A tyrosine in a loop, followed directly by a tryptophan and a glycine, was the most distinctive feature of this site. It belonged to an exonuclease domain-containing protein from Rhizoctonia solani, a fungus that causes disease in plants; the sequence studied may be one domain of it.

Target: MHPYSAASTSLIPSKTPLAVPPKYYSPERYRGLSCLAVGAGAGGSVNMLAKVIIVDYWGNAMLDTFVRPTEPVIDYRTAQTKITDEDLDGPQALPFAIVQARVIELISGYIIIGHSLWNDLSVLGIG

The tyrosine was Y57, with W58 and G59 after it. Beside this loop lay target strands rich in nonpolar residues, including I53, V55 and the run I111, I112 and I113. Structures and outcomes alike were computed, the outcomes from a model's scoring of the interface; nothing was measured, and whether any design really binds is unknown.

The starting binder was a 65-residue miniprotein with a short N-terminal strand and three helices.

Starting binder: MIKALAKFFKEALKSMSDEDESVLYWIEKFDDLLQLLSDGHNDIEDLKKLMKFFREFMDYVEENK

Modelled complex:
Amino acid sequence: MHPYSAASTSLIPSKTPLAVPPKYYSPERYRGLSCLAVGAGAGGSVNMLAKVIIVDYWGNAMLDTFVRPTEPVIDYRTAQTKITDEDLDGPQALPFAIVQARVIELISGYIIIGHSLWNDLSVLGIG
Amino acid sequence: MIKALAKFFKEALKSMSDEDESVLYWIEKFDDLLQLLSDGHNDIEDLKKLMKFFREFMDYVEENK
């Protein structure tokens, strides 16, 4: 197992020569990740994974799936997510454990690109 | 071991600010893209836009080595 440590550093402002800038990696090392969540728990305040998208460096889809709820959905957040009960209760939604395992396989050892990625990893139950 | 590239990318750009005009341009483009993605849905088209921006930046850096 080779930890991927070189791409994550605490950087010092560029006026200081002590910074170790990130190294460029070959394109196949990069993948994009995006998740959507719906509301569970009291008042719909708990984020529950509802959709996962993974693409390669060039934008080709590697995973694009709805995720079957593991708890009752209190707030679909449809105005923002466009997710409905039909999306999550339908045959296209995959069980959470299946999605989680597939995501782990697709992102392990790769450099992940995303917006607010910590939120996505949290609802995925990764790290 | 999973890295949040967006934060790392922005910090890396700030460490390269010795060439202020070009770095500031890319920081501003990146911020504009993040704002657009924050206002929209996290669907495949939004993620494709992010990957396209990243490819364009990597091409720029490669061409200006």

In its modelled complex, binder helix 3 supplied most of the contacts. L47 and M51 lay against the target strands, F54 met Y30, Y57 and I113, and the side chain of R55 hydrogen-bonded to the backbone of Y57 and W58. At the other end of the binder, I2 sat against I107 and I112, while L5 paired backbone to backbone with I112. Each mutant below was compared with the parent, the best design up to that point.

## Trial 1: F8->Y/R55->A

F8->Y/R55->A was predicted to leave a weaker binder than the parent, the starting design. In helix 1, F8 had no lasting target contact, and Y8 only grazed P22 and Y30. In helix 3, R55 lost its side-chain hydrogen bonds to the backbone of Y57 and W58; A55 kept only packing against Y57. Alanine is too short and nonpolar to replace those bonds, a likely reason for the decline, although the replacements were not separated. The parent was kept.

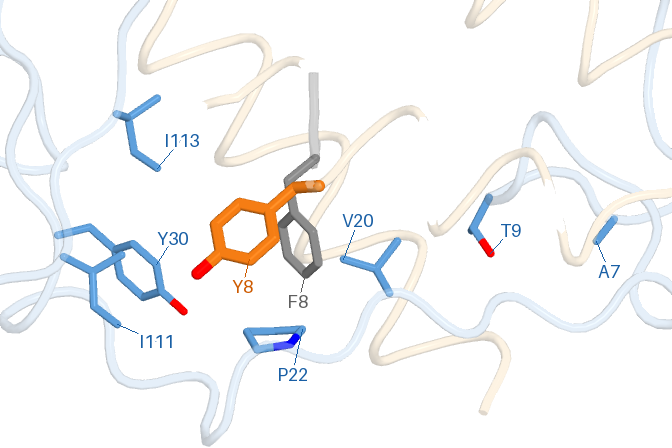
Close-up of F8->Y near target residues A7, T9, V20, P22, Y30, I111 and I113, with the old side chain gray, the new one orange and the target blue. Throughout, dashed lines are the polar contacts of just the one model drawn; the text follows the consensus of the predictions, so the two can differ.

## Trial 2: I2->F/A6->R

Carrying I2->F/A6->R, the mutant was expected to attach to the target about as firmly as the parent, still the starting design. I2, in the N-terminal strand, had packed against I107 and I112; F2 held no steady contact. Position 6, in helix 1, had none before or after. The binder also settled differently on the target. The contacts do not explain why losing those at position 2 carried no predicted cost. The parent stayed in place.

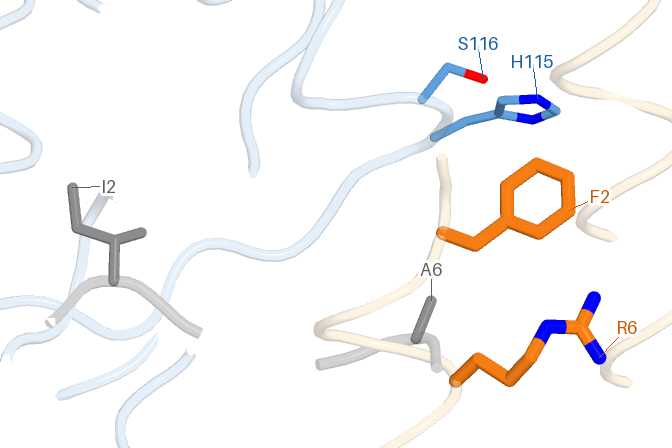
Close-up of I2->F/A6->R with target residues H115 and S116, the old binder laid onto the new pose.

## Trial 3: S15->V/I44->P

The modelled complex suggested that S15->V/I44->P, versus the parent, loosened binding to the target. S15, in helix 1, had brushed A19, and V15 made similarly light contact with T16, P17, L18 and A19. In helix 3, I44 had packed against I53, V55 and A61, whereas P44 kept only I53. Proline fits poorly within most helices, so it may have disturbed this one, but the pair was tested together. The starting design remained the parent.

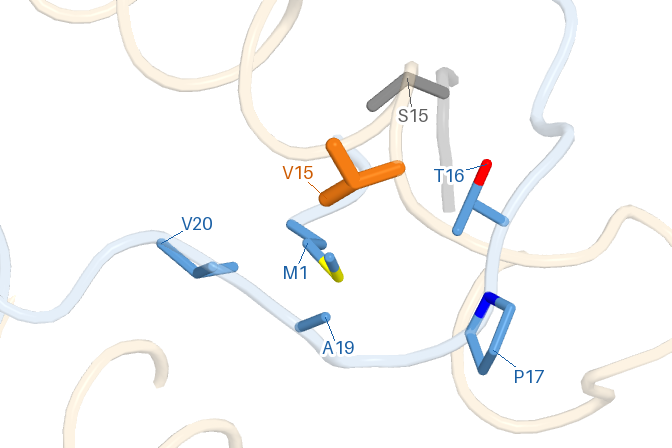
Close-up of S15->V with target residues M1, T16, P17, A19 and V20, the old binder laid onto the new pose.

## Trial 4: F8->W/D18->I

Adding F8->W/D18->I to the binder was expected to make binding no different. F8 had lacked a steady target contact; W8 packed against P13 and P22. Position 18, in a loop, touched nothing on the target in either form. Tryptophan's broad aromatic surface suits prolines, yet this added packing brought no predicted gain, perhaps because it lay away from the main interface. The mutant was not carried forward.

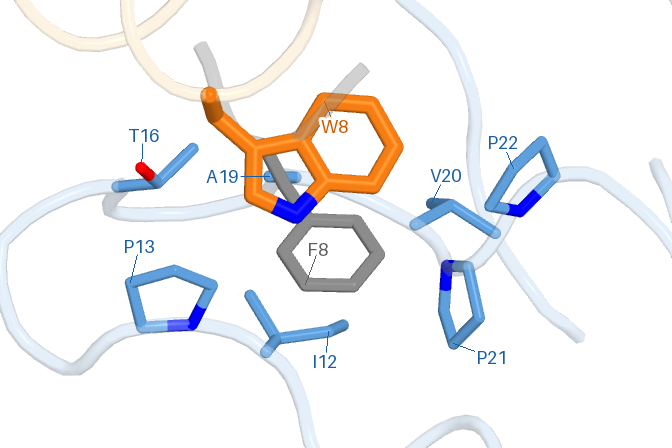
Close-up of F8->W with target residues I12, P13, T16, A19, V20, P21 and P22, the old binder laid onto the new pose.

## Trial 5: D59->E

The thing to know about D59->E was that it was predicted to leave the interaction with the target alone. Position 59 lies late in helix 3, and neither the aspartate nor the glutamate held a steady target contact. The replacement kept the negative charge and only lengthened the side chain, which plausibly explains the small effect. The starting design was still the parent.

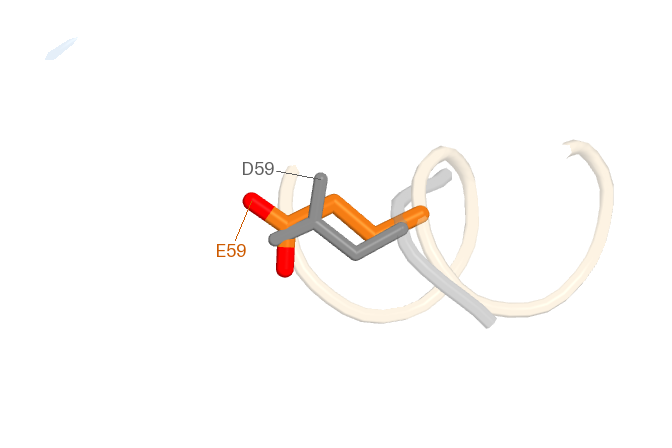
Close-up of D59->E, with no target residue close enough to be drawn.

## Trial 6: K3->H/A4->Q

K3->H/A4->Q was predicted to improve binding. Both positions lie in the N-terminal strand. K3 had only brushed I112, while H3 formed a backbone-to-backbone hydrogen bond with it. A4 had lightly touched I112 and L117; Q4 packed against W118. Nearby, M1 gained backbone pairing with Y110 and I112, and I2 reached L117. Glutamine's greater length probably helped it meet W118, but the trial cannot say which replacement mattered more. This mutant became the parent.

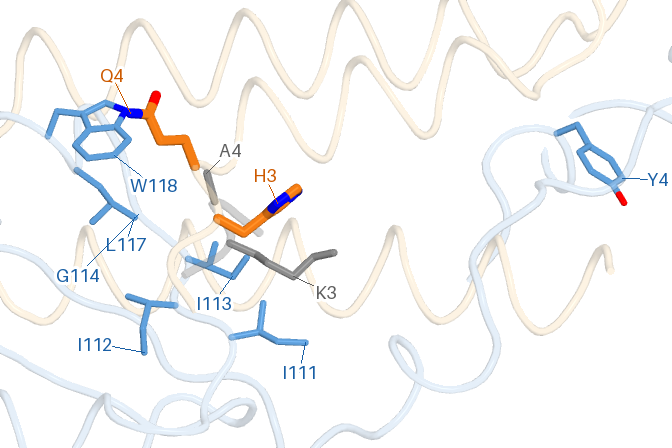
Close-up of K3->H/A4->Q with target residues Y4, I111, I112, I113, G114, L117 and W118.

## Trial 7: M51->Q

M51->Q was predicted to leave a much weaker binder. In the parent, now carrying H3 and Q4, M51 sat in helix 3 against G32, V55, Y57 and I113. With Q51 the model found no dependable placement for the binder, so its new contacts could not be read. Glutamine is similar in length to methionine but polar, and that polarity probably suited these largely nonpolar surroundings badly. The parent was unchanged.

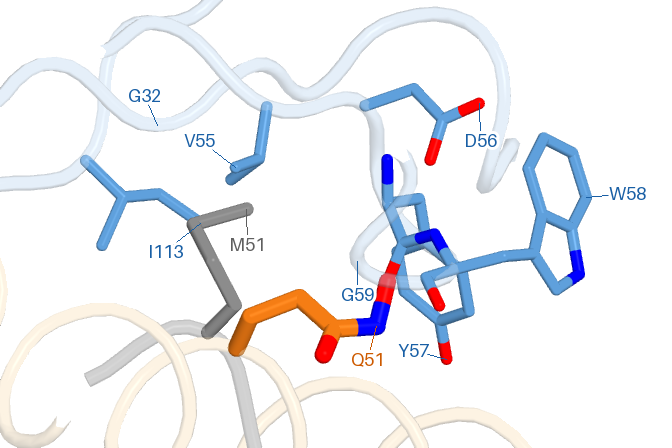
Close-up of M51->Q with target residues G32, V55, D56, Y57, W58, G59 and I113.

## Trial 8: I2->L/Y60->F

Carrying I2->L/Y60->F, the mutant was expected to attach to the target less firmly. In the H3/Q4 parent, I2 packed against I112, L117 and L121; L2 moved to H115 instead. The strand also lost the backbone hydrogen bonds that M1 had made with Y110 and I112, and H3 with I112. Position 60, in helix 3, had no steady target contact in either form. Leucine is as nonpolar as isoleucine, so the lost strand pairing is the likelier reason. The parent was retained.

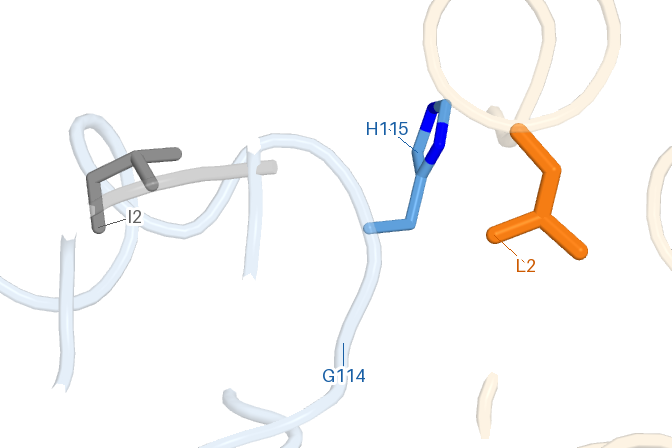
Close-up of I2->L with target residues G114 and H115, the old binder laid onto the new pose.

## Trial 9: H3->Y/N64->L

The modelled complex suggested that H3->Y/N64->L, versus the same parent, greatly loosened binding to the target. H3 had paired with I112 through its backbone, while N64, near the end of helix 3, had no steady target contact. The mutant's placement was too uncertain to show what either new side chain did. Tyrosine's larger size may have crowded the strand, but N64->L changed too, so the blame cannot be assigned. The parent stood.

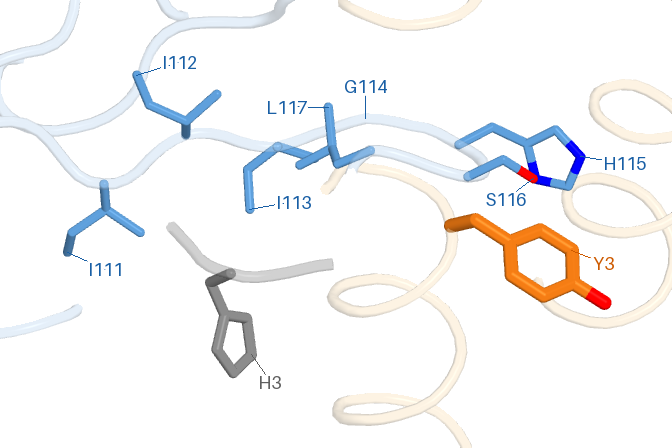
Close-up of H3->Y with target residues I111, I112, I113, G114, H115, S116 and L117, the variant laid onto the earlier design's pose.

## Trial 10: L47->A

Adding L47->A to the H3/Q4 parent was expected to make binding weaker. L47, in the middle of helix 3, had packed against G32, L33, S34, I53 and V55. A47 kept the first three and gained a hydrogen bond from its own backbone to S34, but lost I53 and V55. I44 picked up S34, L36 and K51, while backbone bonds from M1 to Y110 and L5 to G114 disappeared, as did the H41 side chain's bond to the backbone of Q80. Alanine's small size probably left the nonpolar surface poorly covered. The parent was kept.

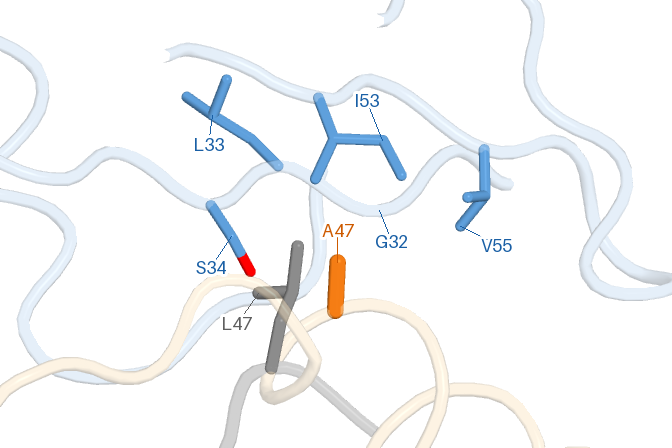
Close-up of L47->A with target residues G32, L33, S34, I53 and V55.

## Trial 11: L34->M/D59->E

The thing to know about L34->M/D59->E was that it was predicted to strengthen the interaction with the target. In helix 2, L34 had only skimmed H115, whereas M34 packed against it. In helix 3, the side chain of D59 had hydrogen-bonded to Y25 in this parent; E59 merely grazed Y25 and Y57. M51 also lost V55. Methionine's longer, flexible side chain may have met H115 better. D59->E had made no difference on the starting design, but the two were not separated here. This mutant became the parent.

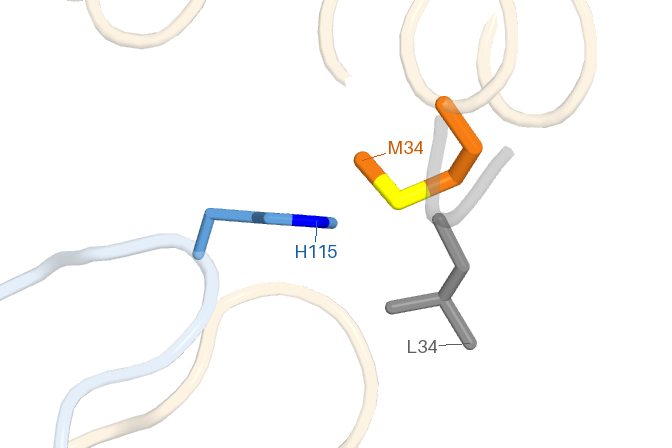
Close-up of L34->M with target residue H115.

## Trial 12: E11->L/E59->K

E11->L/E59->K was predicted to weaken binding severely. Position 11, in helix 1, had no steady target contact before or after. E59, in helix 3 of the new parent, had brushed Y25 and Y57, and K59 touched neither steadily. F8 gained V20, L50 gained I113 and M51 regained V55, but M1 lost its backbone bonds to Y110 and I112, and H3 its bond to I112. That lost strand pairing may account for the drop; which replacement caused it is unclear. The parent, with M34 and E59, remained.

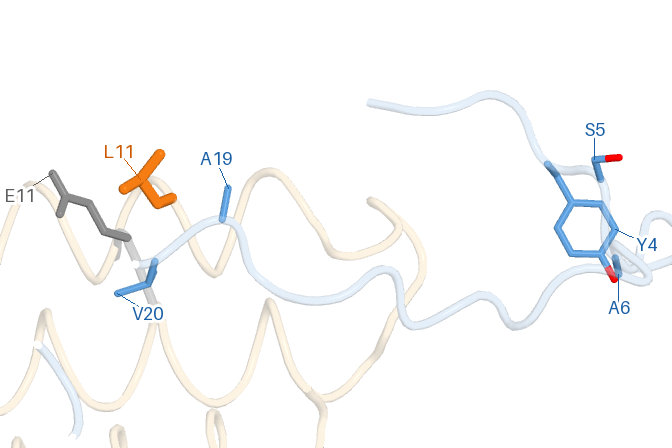
Close-up of E11->L with target residues Y4, S5, A6, A19 and V20.

## Trial 13: H41->F/M51->N

H41->F/M51->N was predicted to leave a much weaker binder. In the parent, the side chain of H41, in the loop before helix 3, hydrogen-bonded to the backbone of Q80 and packed against K82, while M51 met G32, Y57 and I113. The mutant had no trustworthy placement, so neither new side chain could be followed. Asparagine is shorter and more polar than methionine, a probable handicap in this nonpolar setting, though H41->F may have contributed. The parent was not replaced.

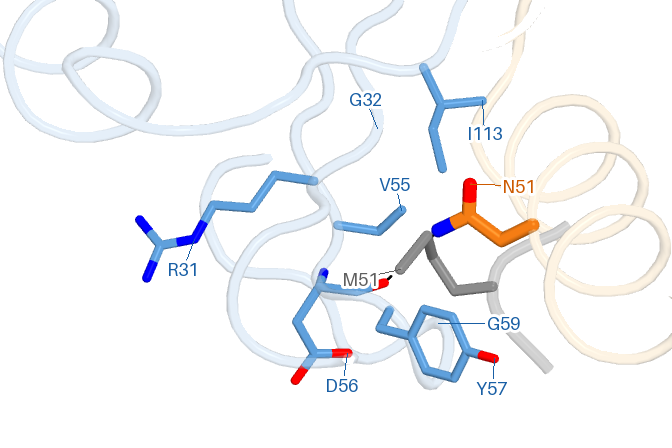
Close-up of M51->N with target residues R31, G32, V55, D56, Y57, G59 and I113.

## Trial 14: H3->I

Carrying H3->I, the mutant was expected to attach to the target more firmly. In the parent, H3 packed against I111 and I113 and paired through its backbone with I112 and G114. I3 kept all of this. Around it, I2 gained W118, the side chain of Q4 hydrogen-bonded to the backbone of L117, and L50 gained I113. In exchange, M1 lost its bond to Y110, I2 lost L121 and L5 lost I113. Nonpolar isoleucine probably suited its isoleucine neighbours better than histidine did. This mutant became the parent.

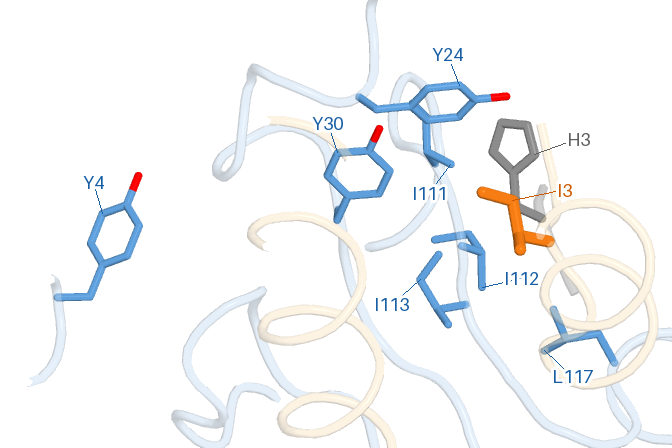
Close-up of H3->I with target residues Y4, Y24, Y30, I111, I112, I113 and L117.

## Trial 15: I44->L

The modelled complex suggested that I44->L, versus the I3 parent, did not change binding to the target. At the start of helix 3, I44 packed against I53, V55 and A61; L44 kept I53 and A61 but let go of V55. Leucine and isoleucine are equally large and both nonpolar, which probably explains the tolerance. The parent was left as it was.

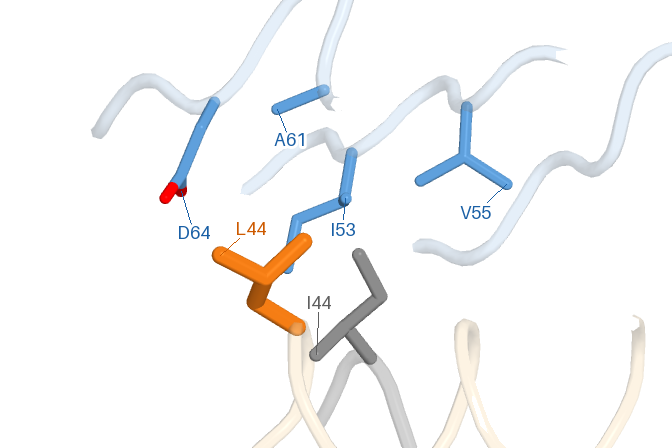
Close-up of I44->L with target residues I53, V55, A61 and D64.

## Trial 16: Q4->Y/E59->Y

Adding Q4->Y/E59->Y was expected to make binding weaker. In the parent, Q4's side chain hydrogen-bonded to the backbone of L117; Y4 packed against W118 instead. Position 59 had no steady target contact in either form. M1 regained its backbone bond to Y110 and I3 reached Y30, but I2 lost W118, and both I3 and L5 lost their backbone bonds to G114. The loss of strand pairing may explain the result, without showing which tyrosine was responsible. The parent stayed.

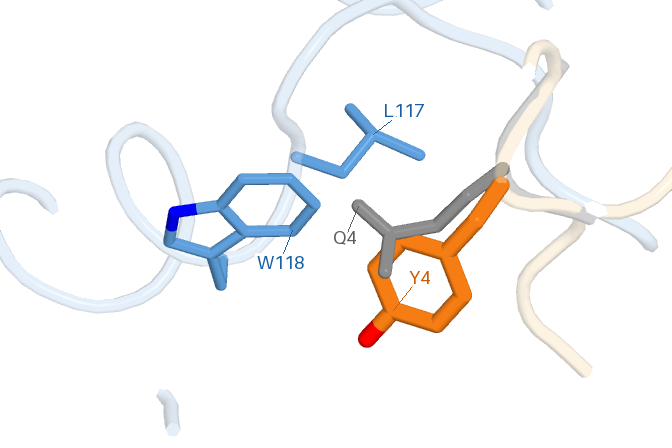
Close-up of Q4->Y with target residues L117 and W118, the old binder laid onto the new pose.

## Trial 17: I2->L/L50->M

The thing to know about I2->L/L50->M was that it was predicted to leave the interaction with the target alone. I2 had packed against L117 and W118; L2 met I112, L117 and L121. In helix 3, L50 had touched I113, G114 and H115, and M50 kept the first two. M1 gained a backbone bond to Y110, while Q4 lost its bond to L117 and I44 lost I53 and V55. Both replacements stayed nonpolar, which may be why the balance held. The parent was unchanged.

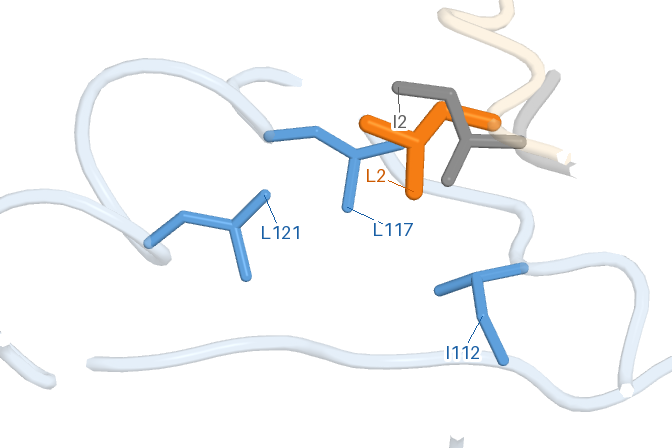
Close-up of I2->L with target residues I112, L117 and L121, the old binder laid onto the new pose.

## Trial 18: H41->A

H41->A was predicted to have no effect on binding. In the I3 parent, H41 packed against K82 from its loop. A41 made only light contact with L36, Q80, T81 and K82. Alanine gave up the ring and its polar groups, so the histidine's contact with K82 probably contributed little. The parent was retained.

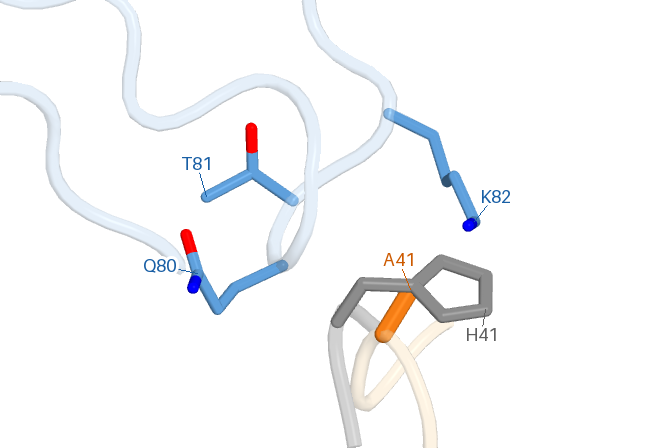
Close-up of H41->A with target residues Q80, T81 and K82.

## Trial 19: D43->L/I44->L

D43->L/I44->L was predicted to leave an equally good binder. D43, in the loop leading into helix 3, had grazed K51 and I53; L43 packed against S34, C35, L36, K51 and I53. L44 kept I53 but lost V55 and A61, and L50 lost I113. The added nonpolar packing may simply have offset what was lost nearby. The mutant did not displace the parent.

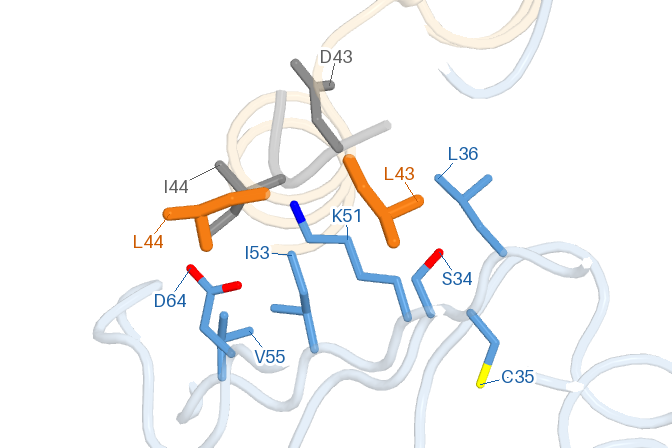
Close-up of D43->L/I44->L with target residues S34, C35, L36, K51, I53, V55 and D64.

## The best design

The best design was the H3->I mutant. Relative to the starting binder it carried K3->I, A4->Q, L34->M and D59->E, and it was predicted to bind much more strongly.

Final binder: MIIQLAKFFKEALKSMSDEDESVLYWIEKFDDLMQLLSDGHNDIEDLKKLMKFFREFMEYVEENK

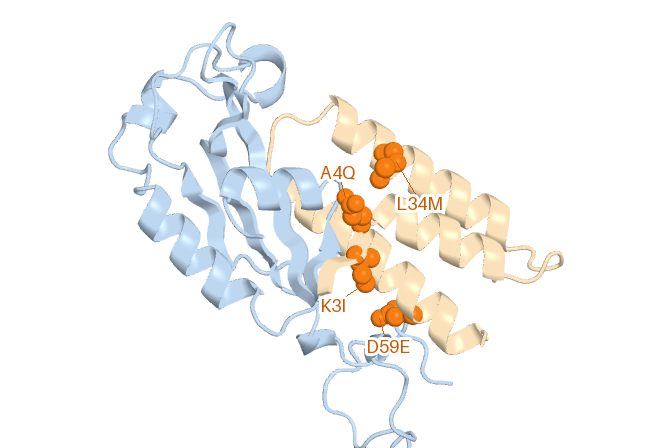
The whole final complex, with the target pale blue, the binder pale orange and the side chains that differ from the start shown as orange spheres.

## What this target wants from a binder

The predictions favored a binder that joined a strand to the target's I111 to G114 segment and laid a nonpolar helix face across the neighbouring strands.

In the binder's strand, position 3 favored isoleucine, which improved on histidine when tested alone; tyrosine there accompanied a steep predicted loss, but alongside another change. Position 2 was best kept nonpolar. Leucine there was neutral in one pair and worse in another, so its effect depended on context. Glutamine at position 4 belonged to an improved pair and, in the final design, bonded to the backbone of L117; tyrosine there fared worse, also in a pair.

In helix 3, M51 was the most sensitive position. Glutamine alone was much worse, and asparagine was too, though paired, so a long nonpolar side chain is advised and polar ones are best avoided. Position 47 favored leucine's bulk over alanine. Position 44 accepted isoleucine or leucine, while proline appeared only in a weaker pair. R55 is worth keeping for its bonds to the Y57 loop, although its removal was never tested alone.

Methionine at position 34 is a reasonable choice beside H115, with its credit shared with D59->E. At position 59, glutamate was acceptable; lysine and tyrosine appeared only in weaker pairs. Position 41 tolerated alanine, so the loop near K82 seems a less pressing place to seek gains than the strand or helix 3.